The starting design is a 117-residue nanobody modelled against the protein component of bacterial ribonuclease P.

Target sequence: MAKRYGLSRRERLRSDADFDRIFQNRCSAADEWLVVLVAANQLSWSRVGLAVARKWGKGHVRNRVRRLLREAFRLCKPEIPTGFDFVLLPRKIEGLTLQQLLQSLPKLARQAVRRWENHAQQSGESSAWPSRKPPRRCE

Starting binder: QVQLQESGGGLVQPGGSLRLSCAASGSVSSFVEMGWYRQAPGKQREPVAISPLFSPPEYAEPVKGRFTISRDNAQNKVYLQMNSLKPEDTAVYYCWLENLFRNRESWGQGTQVTVSS

The predicted pose of the binder on its target:
Amino acid sequence: MAKRYGLSRRERLRSDADFDRIFQNRCSAADEWLVVLVAANQLSWSRVGLAVARKWGKGHVRNRVRRLLREAFRLCKPEIPTGFDFVLLPRKIEGLTLQQLLQSLPKLARQAVRRWENHAQQSGESSAWPSRKPPRRCE
Amino acid sequence: QVQLQESGGGLVQPGGSLRLSCAASGSVSSFVEMGWYRQAPGKQREPVAISPLFSPPEYAEPVKGRFTISRDNAQNKVYLQMNSLKPEDTAVYYCWLENLFRNRESWGQGTQVTVSS
Repeated sequence: MAKRYGLSRRERLRSDADFDRIFQNRCSAADEWLVVLVAANQLSWSRVGLAVARKWGKGHVRNRVRRLLREAFRLCKPEIPTGFDFVLLPRKIEGLTLQQLLQSLPKLARQAVRRWENHAQQSGESSAWPSRKPPRRCE
Repeated sequence: QVQLQESGGGLVQPGGSLRLSCAASGSVSSFVEMGWYRQAPGKQREPVAISPLFSPPEYAEPVKGRFTISRDNAQNKVYLQMNSLKPEDTAVYYCWLENLFRNRESWGQGTQVTVSS
């Protein structure tokens, strides 16, 4: 069966360079279940990447967590700002459900994007500063 | 293709201290966790201290309060300060790195730590 009803390849982060760019230019938000990192991407759609550490278990456990995260992102798309790359990191997997992620993810994504927008406004408030370093990240 | 190089192992008396260092080189991603494992003779390799991304360090129970892990992300280095060393800490200590995006591990060659009179 084709996978065309899930997240498309264009909606997934695929390279170390993408992840490094997001890390260098990120804003973030977190709760007890999830960390969400965000950076603007210059596209008309948003993309998602997953970082599920080996400590969460064997391959099948980590793949289940990845599937939960992808499904949550897919279902939350109407509530998630467009034009951003997101990286999702679980902080706790005991008791993690899709319902919990549907509550956590859109809230954290909006918080992280709001922080990015506020940071970008401060950094871009004067175009008369061509020699100033752009901000790498907001924390 | 990440290479890990440990240093700082050696022979020390009980109660003494050592500081292990590990430098990562090559194509090191920003999305990595780093840490230290050890293997005593006849035993399985076990985690000692892990520096997760975005979380406080994690320690094995036998070393809590005695060992401290720290990272220098700008230089891609990780350190293990080992205080109040005991004969039970005698092992080969391995630097460890995981690329979180690719779920790939990298290991150093190991450095011997020997605690004896």

Numbering runs sequentially along each chain, without an antibody scheme. The binder's CDR1 loop sets Phe31 into a hydrophobic patch around target Phe19 and Phe23, with Leu53 and Phe54 of CDR2 alongside. CDR3 lies along target Ala51 to Arg54 and forms salt bridges with target Asp16 and Arg54. All structures and outcomes here are computed, and none was measured in the lab. Each round is compared with the template, the best design so far.

## Round 1

Binder Asn103 hydrogen-bonds to target Arg66 and the backbone of Val52. If we introduce Asn103 to Gly, should we expect the binder to improve?

Result: No, expect no meaningful change, so the template stays. Gly103 makes a backbone hydrogen bond to target Arg54, which may offset the lost bonds.

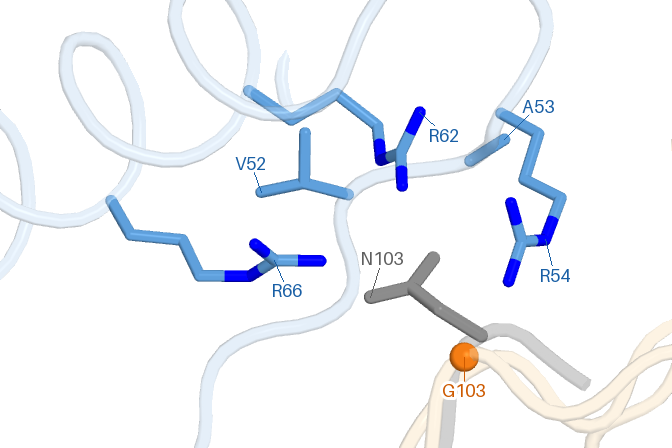
Asn103 to Gly, with the old side chain gray, the new residue orange, and target Val52, Arg54 and Arg66 blue. Dashes in these pictures mark polar contacts in a single prediction; a bond that most other predictions lack is treated as absent in the text.

## Round 2

Binder Glu105 forms a salt bridge with target Arg54. Does the Glu105 to Arg variant lose affinity?

Result: Yes, a loss is predicted. The variant cannot be placed reliably on the target, but reversing the charge probably turns attraction to Arg54 into repulsion.

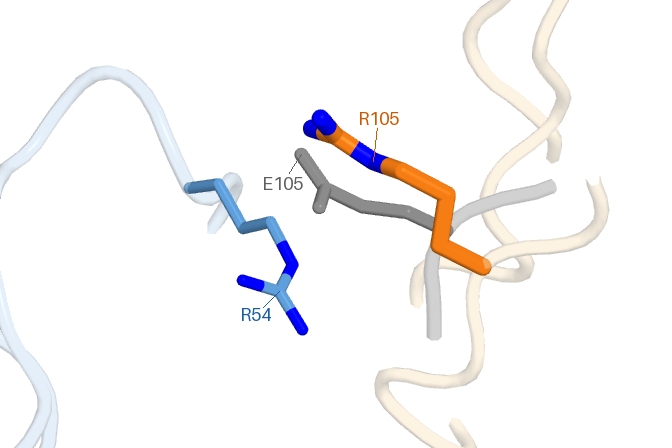
Glu105 to Arg beside target Arg54.

## Round 3

Binder Leu100 rests against target Ala51 and Ala53. What does Leu100 to Asn do to affinity?

Result: It lowers predicted affinity. No dependable binding geometry emerges. A polar amide likely suits these alanines poorly, since their methyl groups cannot replace its hydrogen bonds to water.

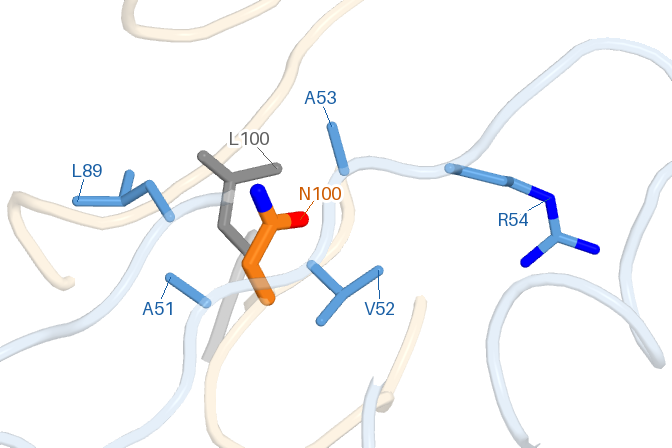
Leu100 to Asn near target Ala51 and Ala53.

## Round 4

Binder Phe31 fills the hydrophobic patch, Leu53 touches target Phe23, Glu98 hydrogen-bonds to the backbone of target Arg54, and Leu100 covers target Ala51 and Ala53. Would the binder bind better or worse after Phe31 to Ile, Leu53 to His, Glu98 to Pro and Leu100 to Met?

Result: Far worse, by prediction, with no trustworthy placement. Proline cannot make glutamate's side-chain hydrogen bond and may distort CDR3, but the effects of the replacements cannot be separated.

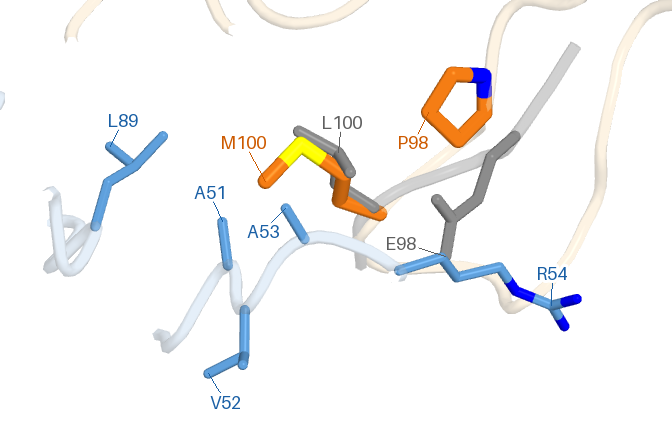
Leu100 to Met and Glu98 to Pro near target Ala51, Ala53 and Arg54.

## Round 5

Binder Ser30 hydrogen-bonds to target Asp20 and Gln24, Phe31 and Leu53 meet the hydrophobic patch, and Phe101 lies against target Arg14, Ser15 and Phe19. Is binding preserved with Ser30 to Phe, Phe31 to Ser, Leu53 to Phe and Phe101 to Gly?

Result: No, predicted binding is reduced. Phe30, Ser31 and Phe53 all touch target Phe23, and Ser31 bonds to target Asp20, but it leaves most of the patch, while Gly101 only grazes target Phe19. Binder Ser29 and Asn103 also lose hydrogen bonds. The added rings apparently fail to make up for those removed.

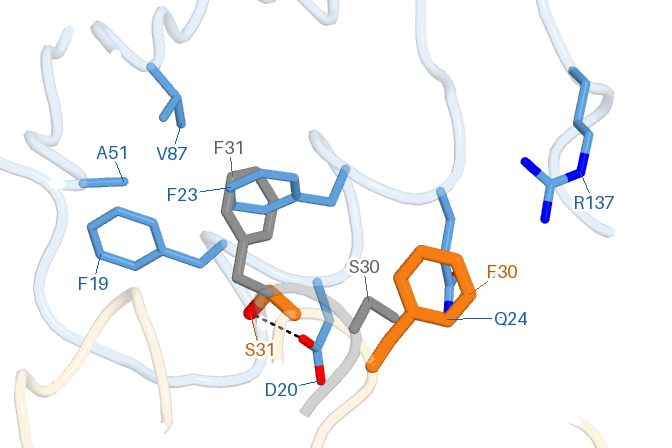
Phe31 to Ser and Ser30 to Phe near target Phe19, Asp20, Phe23 and Gln24.

## Round 6

The template retains Asn103 and its hydrogen bonds to target Val52 and Arg66. Which binds more strongly, the Asn103 to Ile variant or the template?

Result: The template is predicted to be stronger. Ile103 leans on target Arg62 and Arg66, and binder Phe101 loses touch with target Ser15. Since glycine is tolerated in round 1, the trouble may be a branched, greasy side chain in a polar site, more than the missing bonds.

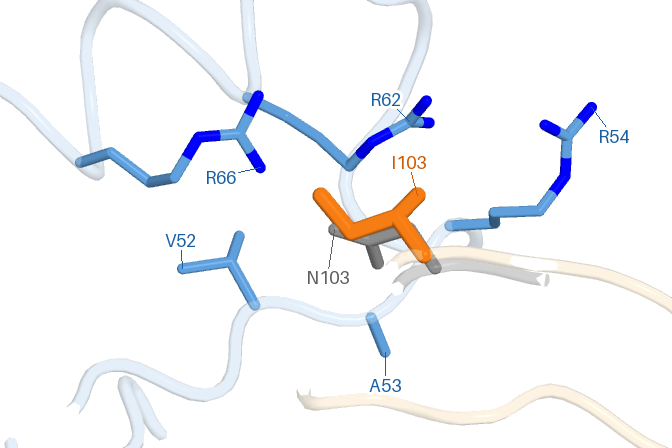
Asn103 to Ile near target Val52, Arg62 and Arg66.

## Round 7

Binder Phe31 sits among target Phe19, Phe23, Leu37, Ala51, Val87 and Leu89. If we introduce Phe31 to Tyr, should we expect an improvement?

Result: Yes, a large one is expected, and this becomes the template. Tyr31 keeps target Phe19 and Phe23 but trades the aliphatic residues for Asp20 and a hydrogen bond to Asp16. Its hydroxyl plausibly draws the ring toward the patch's polar edge. Binder Asn103 gains contact with target Arg54, while Ser29, Ser30 and Leu100 shed contacts.

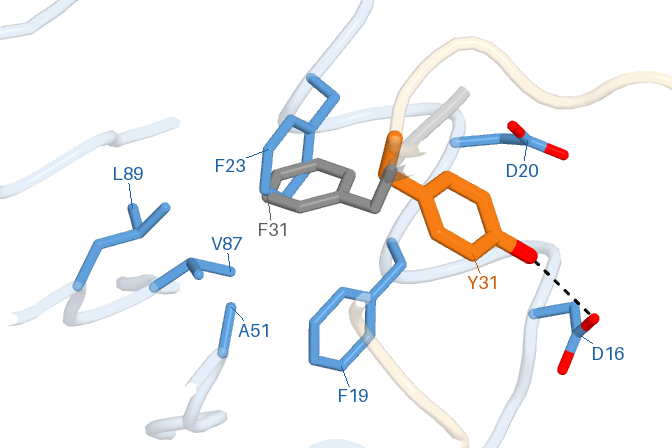
Phe31 to Tyr among target Asp16, Phe19, Asp20 and Phe23.

## Round 8

Binder Val28 and Val32 make no lasting target contact, Phe101 touches target Arg14 to Asp16 and Phe19, and Arg102 pairs with target Asp16. Does a variant with Val28 to Gly, Val32 to Leu, Phe101 to Arg and Arg102 to Asn lose affinity?

Result: No, it gains predicted affinity and becomes the template. Arg101 takes over the Asp16 salt bridge and bonds to the backbone of target Arg14, while the Gly28 backbone bonds to target Asp20. Leu32 and Asn102 have no steady partners. The new polar contacts may help, though no replacement is tested alone.

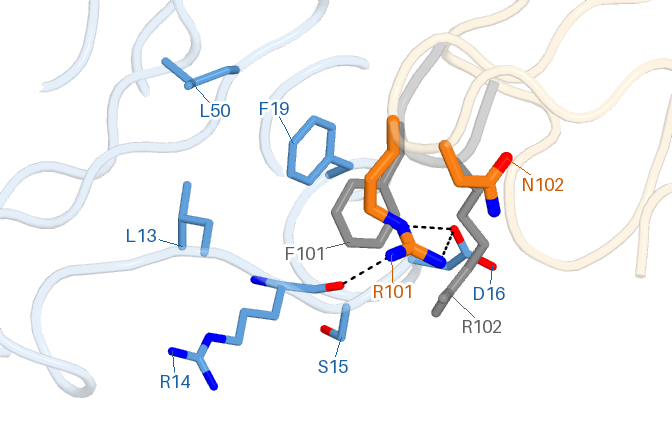
Phe101 to Arg and Arg102 to Asn near target Arg14, Asp16 and Phe19.

## Round 9

Binder Ser55 only brushes target Lys55, while Asn103 now hydrogen-bonds to target Val52, Arg54, Arg62 and Arg66. What do Ser55 to Ala and Asn103 to Ala do to affinity?

Result: They lower predicted affinity sharply. Ala55 makes no stable contact, and Ala103 merely rests against target Arg54. The asparagine's network has grown since round 1 and may now matter more, though losing Ser55 could contribute.

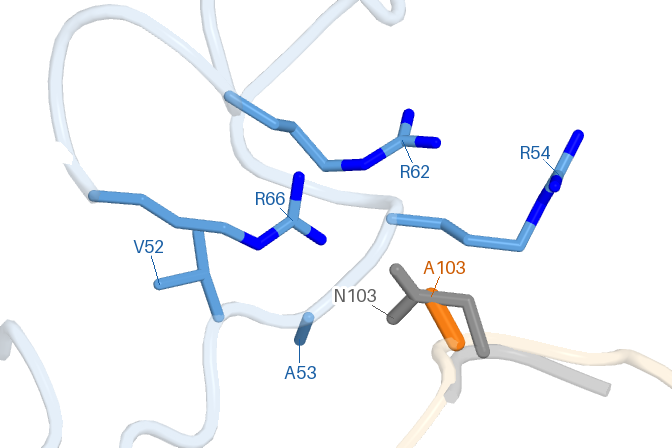
Asn103 to Ala near target Val52, Arg54, Arg62 and Arg66.

## Round 10

Binder Glu98 lies against target Ala53 and Arg54, hydrogen-bonding to the latter's backbone. Would binding be better or worse after Glu98 to Gln?

Result: Much worse, the prediction suggests, and the variant's position is uncertain. Glutamine has nearly the same shape, so the negative charge probably matters beside this basic stretch of the target.

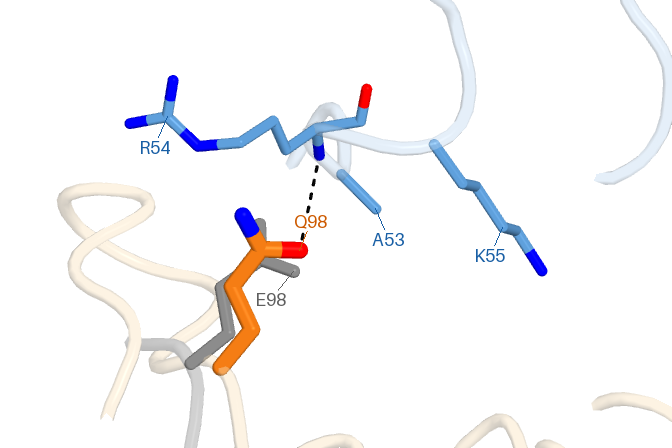
Glu98 to Gln near target Ala53, Arg54 and Lys55.

## Round 11

Binder Leu100 touches target Ala53, and Asn103 holds its polar network. Is binding preserved with Leu100 to Met and Asn103 to Gly?

Result: No, modelled binding is greatly reduced, leaving no reliable contacts to inspect. Glycine is harmless in the starting design, so either methionine fits poorly, this template depends more on Asn103, or both.

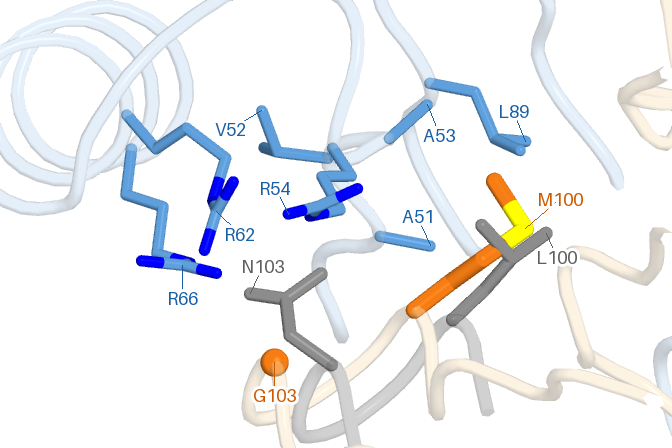
Leu100 to Met and Asn103 to Gly near target Val52, Ala53, Arg54 and Arg66.

## Round 12

Binder Glu33 sits against target Ala53. Ranking Glu33 to Gly against the template, which binds more strongly?

Result: The variant is predicted to be stronger and becomes the template. Gly33 has no steady contact, but binder Leu32 now reaches target Ala51 and Ala53, while Tyr31 leaves target Asp16 and Phe19. Removing the glutamate may let CDR1 settle with a better-matched, nonpolar group on the alanines.

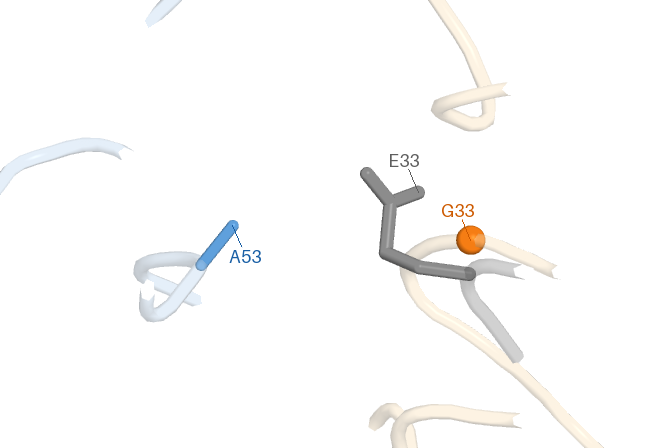
Glu33 to Gly beside target Ala53.

## Round 13

Binder Tyr31 touches target Phe23, Leu32 covers the target alanines, and Glu58 and Arg101 form salt bridges with target Lys55 and Asp16, respectively. If we introduce Tyr31 to Ile, Leu32 to Met, Glu58 to Asp and Arg101 to Ala, should we expect an improvement?

Result: No, expect a steep decline. Ile31 scarcely reaches Phe23, Met32 shifts to target Ala53 and Leu89, and Asp58 seems too short for Lys55. Ala101 still touches target Asp16 and Phe19, with binder Arg104 taking over the salt bridge. Several losses probably add up.

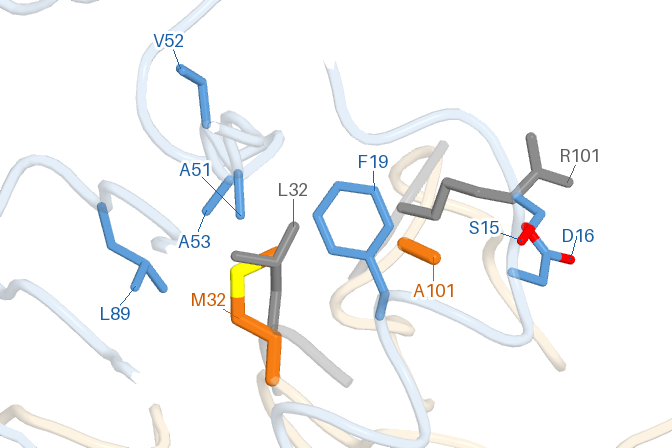
Arg101 to Ala and Leu32 to Met near target Asp16, Phe19, Ala53 and Leu89.

## Round 14

Binder Glu98 still bonds to the backbone of target Arg54. Does the Glu98 to Ile variant lose affinity?

Result: Yes, a large loss is predicted, with no credible bound arrangement. Isoleucine offers neither charge nor a side-chain hydrogen bond. Together with the glutamine result, this suggests a need for the carboxylate.

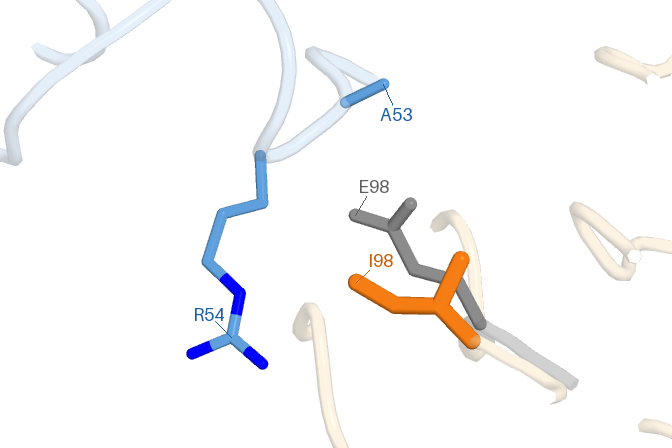
Glu98 to Ile beside target Ala53 and Arg54.

## Round 15

Binder Arg101 pairs with target Asp16, bonds to the Arg14 backbone and touches Ser15 and Phe19. What does Arg101 to Trp do to affinity?

Result: It lowers computed affinity. Trp101 keeps target Ser15 and Phe19 and hydrogen-bonds to Asp16, without the salt bridge. Binder Ser29 and Ser30 gain hydrogen bonds, but Leu32 leaves the target alanines, suggesting that the bulky indole shifts how the binder sits.

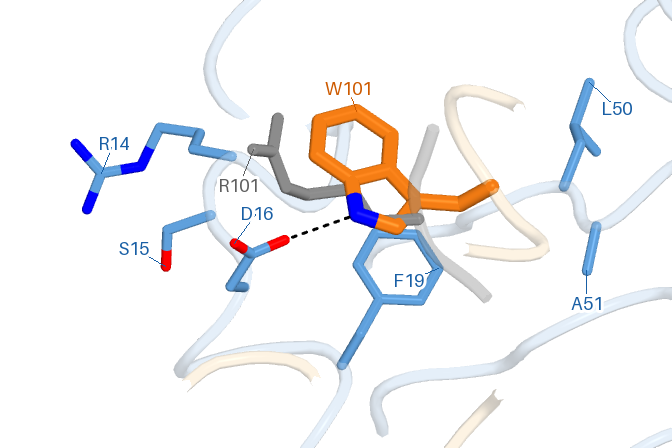
Arg101 to Trp near target Arg14, Ser15, Asp16 and Phe19.

## Round 16

Binder Tyr31 touches only target Phe23, and Arg101 retains its bonds to target Arg14 and Asp16. Would binding be better or worse after Tyr31 to Phe and Arg101 to Phe?

Result: Better, as modelled, and this becomes the template. Phe31 stays on Phe23, and Phe101 spans target Arg14 to Asp16 and Phe19. Binder Asn99 and Arg104 now engage Asp16. That may free position 101 for an aromatic ring, and the tyrosine hydroxyl has already lost its target partner, but neither replacement can claim the gain alone.

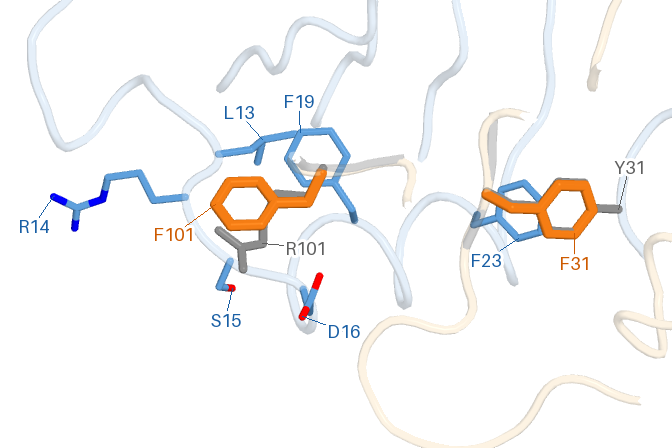
Arg101 to Phe and Tyr31 to Phe near target Asp16, Phe19 and Phe23.

## Round 17

Binder Leu100 now nestles against target Phe19, Phe23 and Ala51, and Glu105 touches target Arg54. Is binding preserved with Leu100 to Trp and Glu105 to Tyr?

Result: No, predicted binding falls heavily. Trp100 additionally reaches target Ile22, Leu37 and Val87, and Tyr105 stays on Arg54, but binder Asn99 and Arg104 release target Asp16. The extra hydrophobic contact apparently cannot repay those bonds and the negative charge lost beside Arg54.

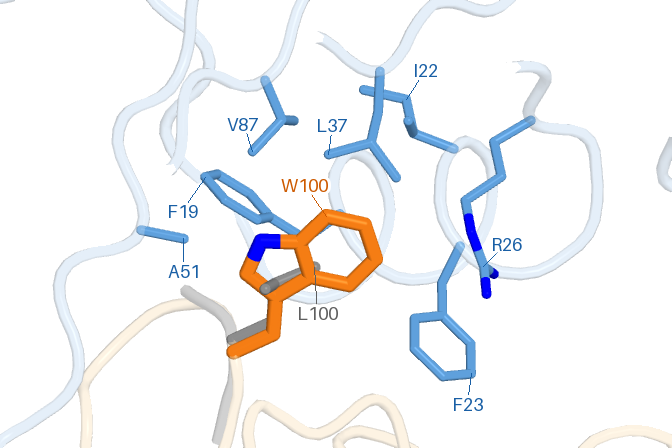
Leu100 to Trp among target Phe19, Ile22, Phe23, Leu37 and Val87.

## Round 18

Binder Phe101 lies across target Arg14, Ser15, Asp16 and Phe19. Which binds more strongly, the Phe101 to Lys variant or the template?

Result: The template, according to the prediction. Lys101 pairs with target Asp16 and bonds to the Arg14 backbone, but binder Asn99 loses Asp16 and Leu100 loses target Phe23. With binder Arg104 already serving Asp16, another positive charge may be worth less than the ring.

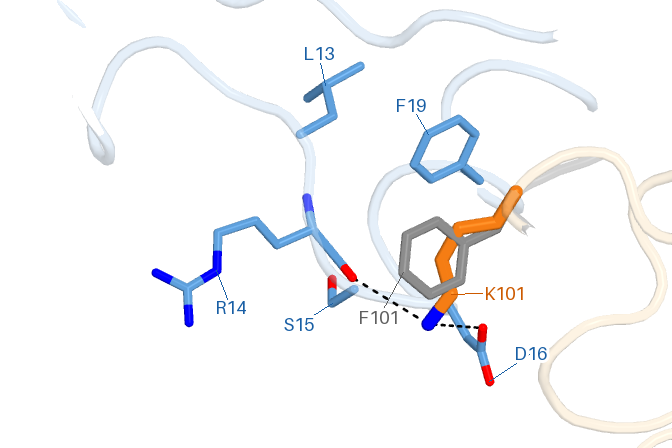
Phe101 to Lys near target Arg14, Asp16 and Phe19.

## What the target wants

The best design comes from round 16 and is predicted to bind far better than the start. It carries Val28 to Gly, Val32 to Leu, Glu33 to Gly and Arg102 to Asn, with positions 31 and 101 back at phenylalanine.

Final binder: QVQLQESGGGLVQPGGSLRLSCAASGSGSSFLGMGWYRQAPGKQREPVAISPLFSPPEYAEPVKGRFTISRDNAQNKVYLQMNSLKPEDTAVYYCWLENLFNNRESWGQGTQVTVSS

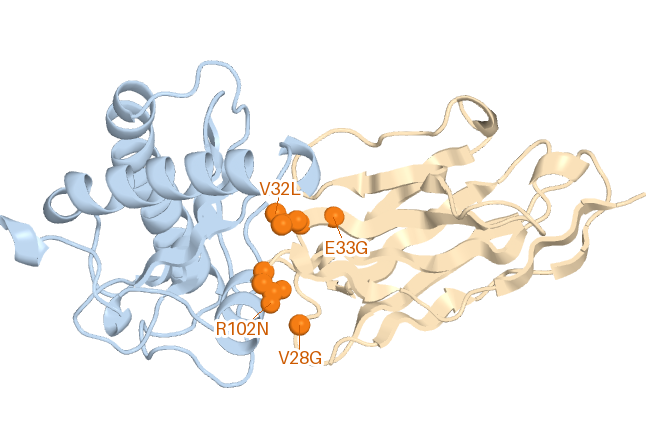
The final complex, with the target pale blue, the binder pale orange and side chains that differ from the start as orange spheres.

Along the target's basic stretch, the predictions favor acidic and polar binder residues: Glu98 above all, at the Arg54 backbone, with Glu105 beside Arg54, Asn103 at Val52 and Arg66, and probably Glu58 at Lys55. For the target's hydrophobic surface, they favor leucines at binder positions 32 and 100 and an aromatic ring at 31, with glycine at 33 apparently making room. Binder Leu53 and Phe54 complete that surface contact.

Target Asp16 and Asp20 take polar partners, here binder Asn99 and Arg104 for the first, and Ser30 and the Gly28 backbone for the second. Once Asp16 is served, phenylalanine is preferred to lysine at binder position 101.

The predictions argue against removing the binder's charge at 98, reversing it at 105, or placing a polar amide at 100, tryptophan at 101 or a branched hydrophobe at 103. More contact does not guarantee a better design, and a position's preference can shift as its neighbors change.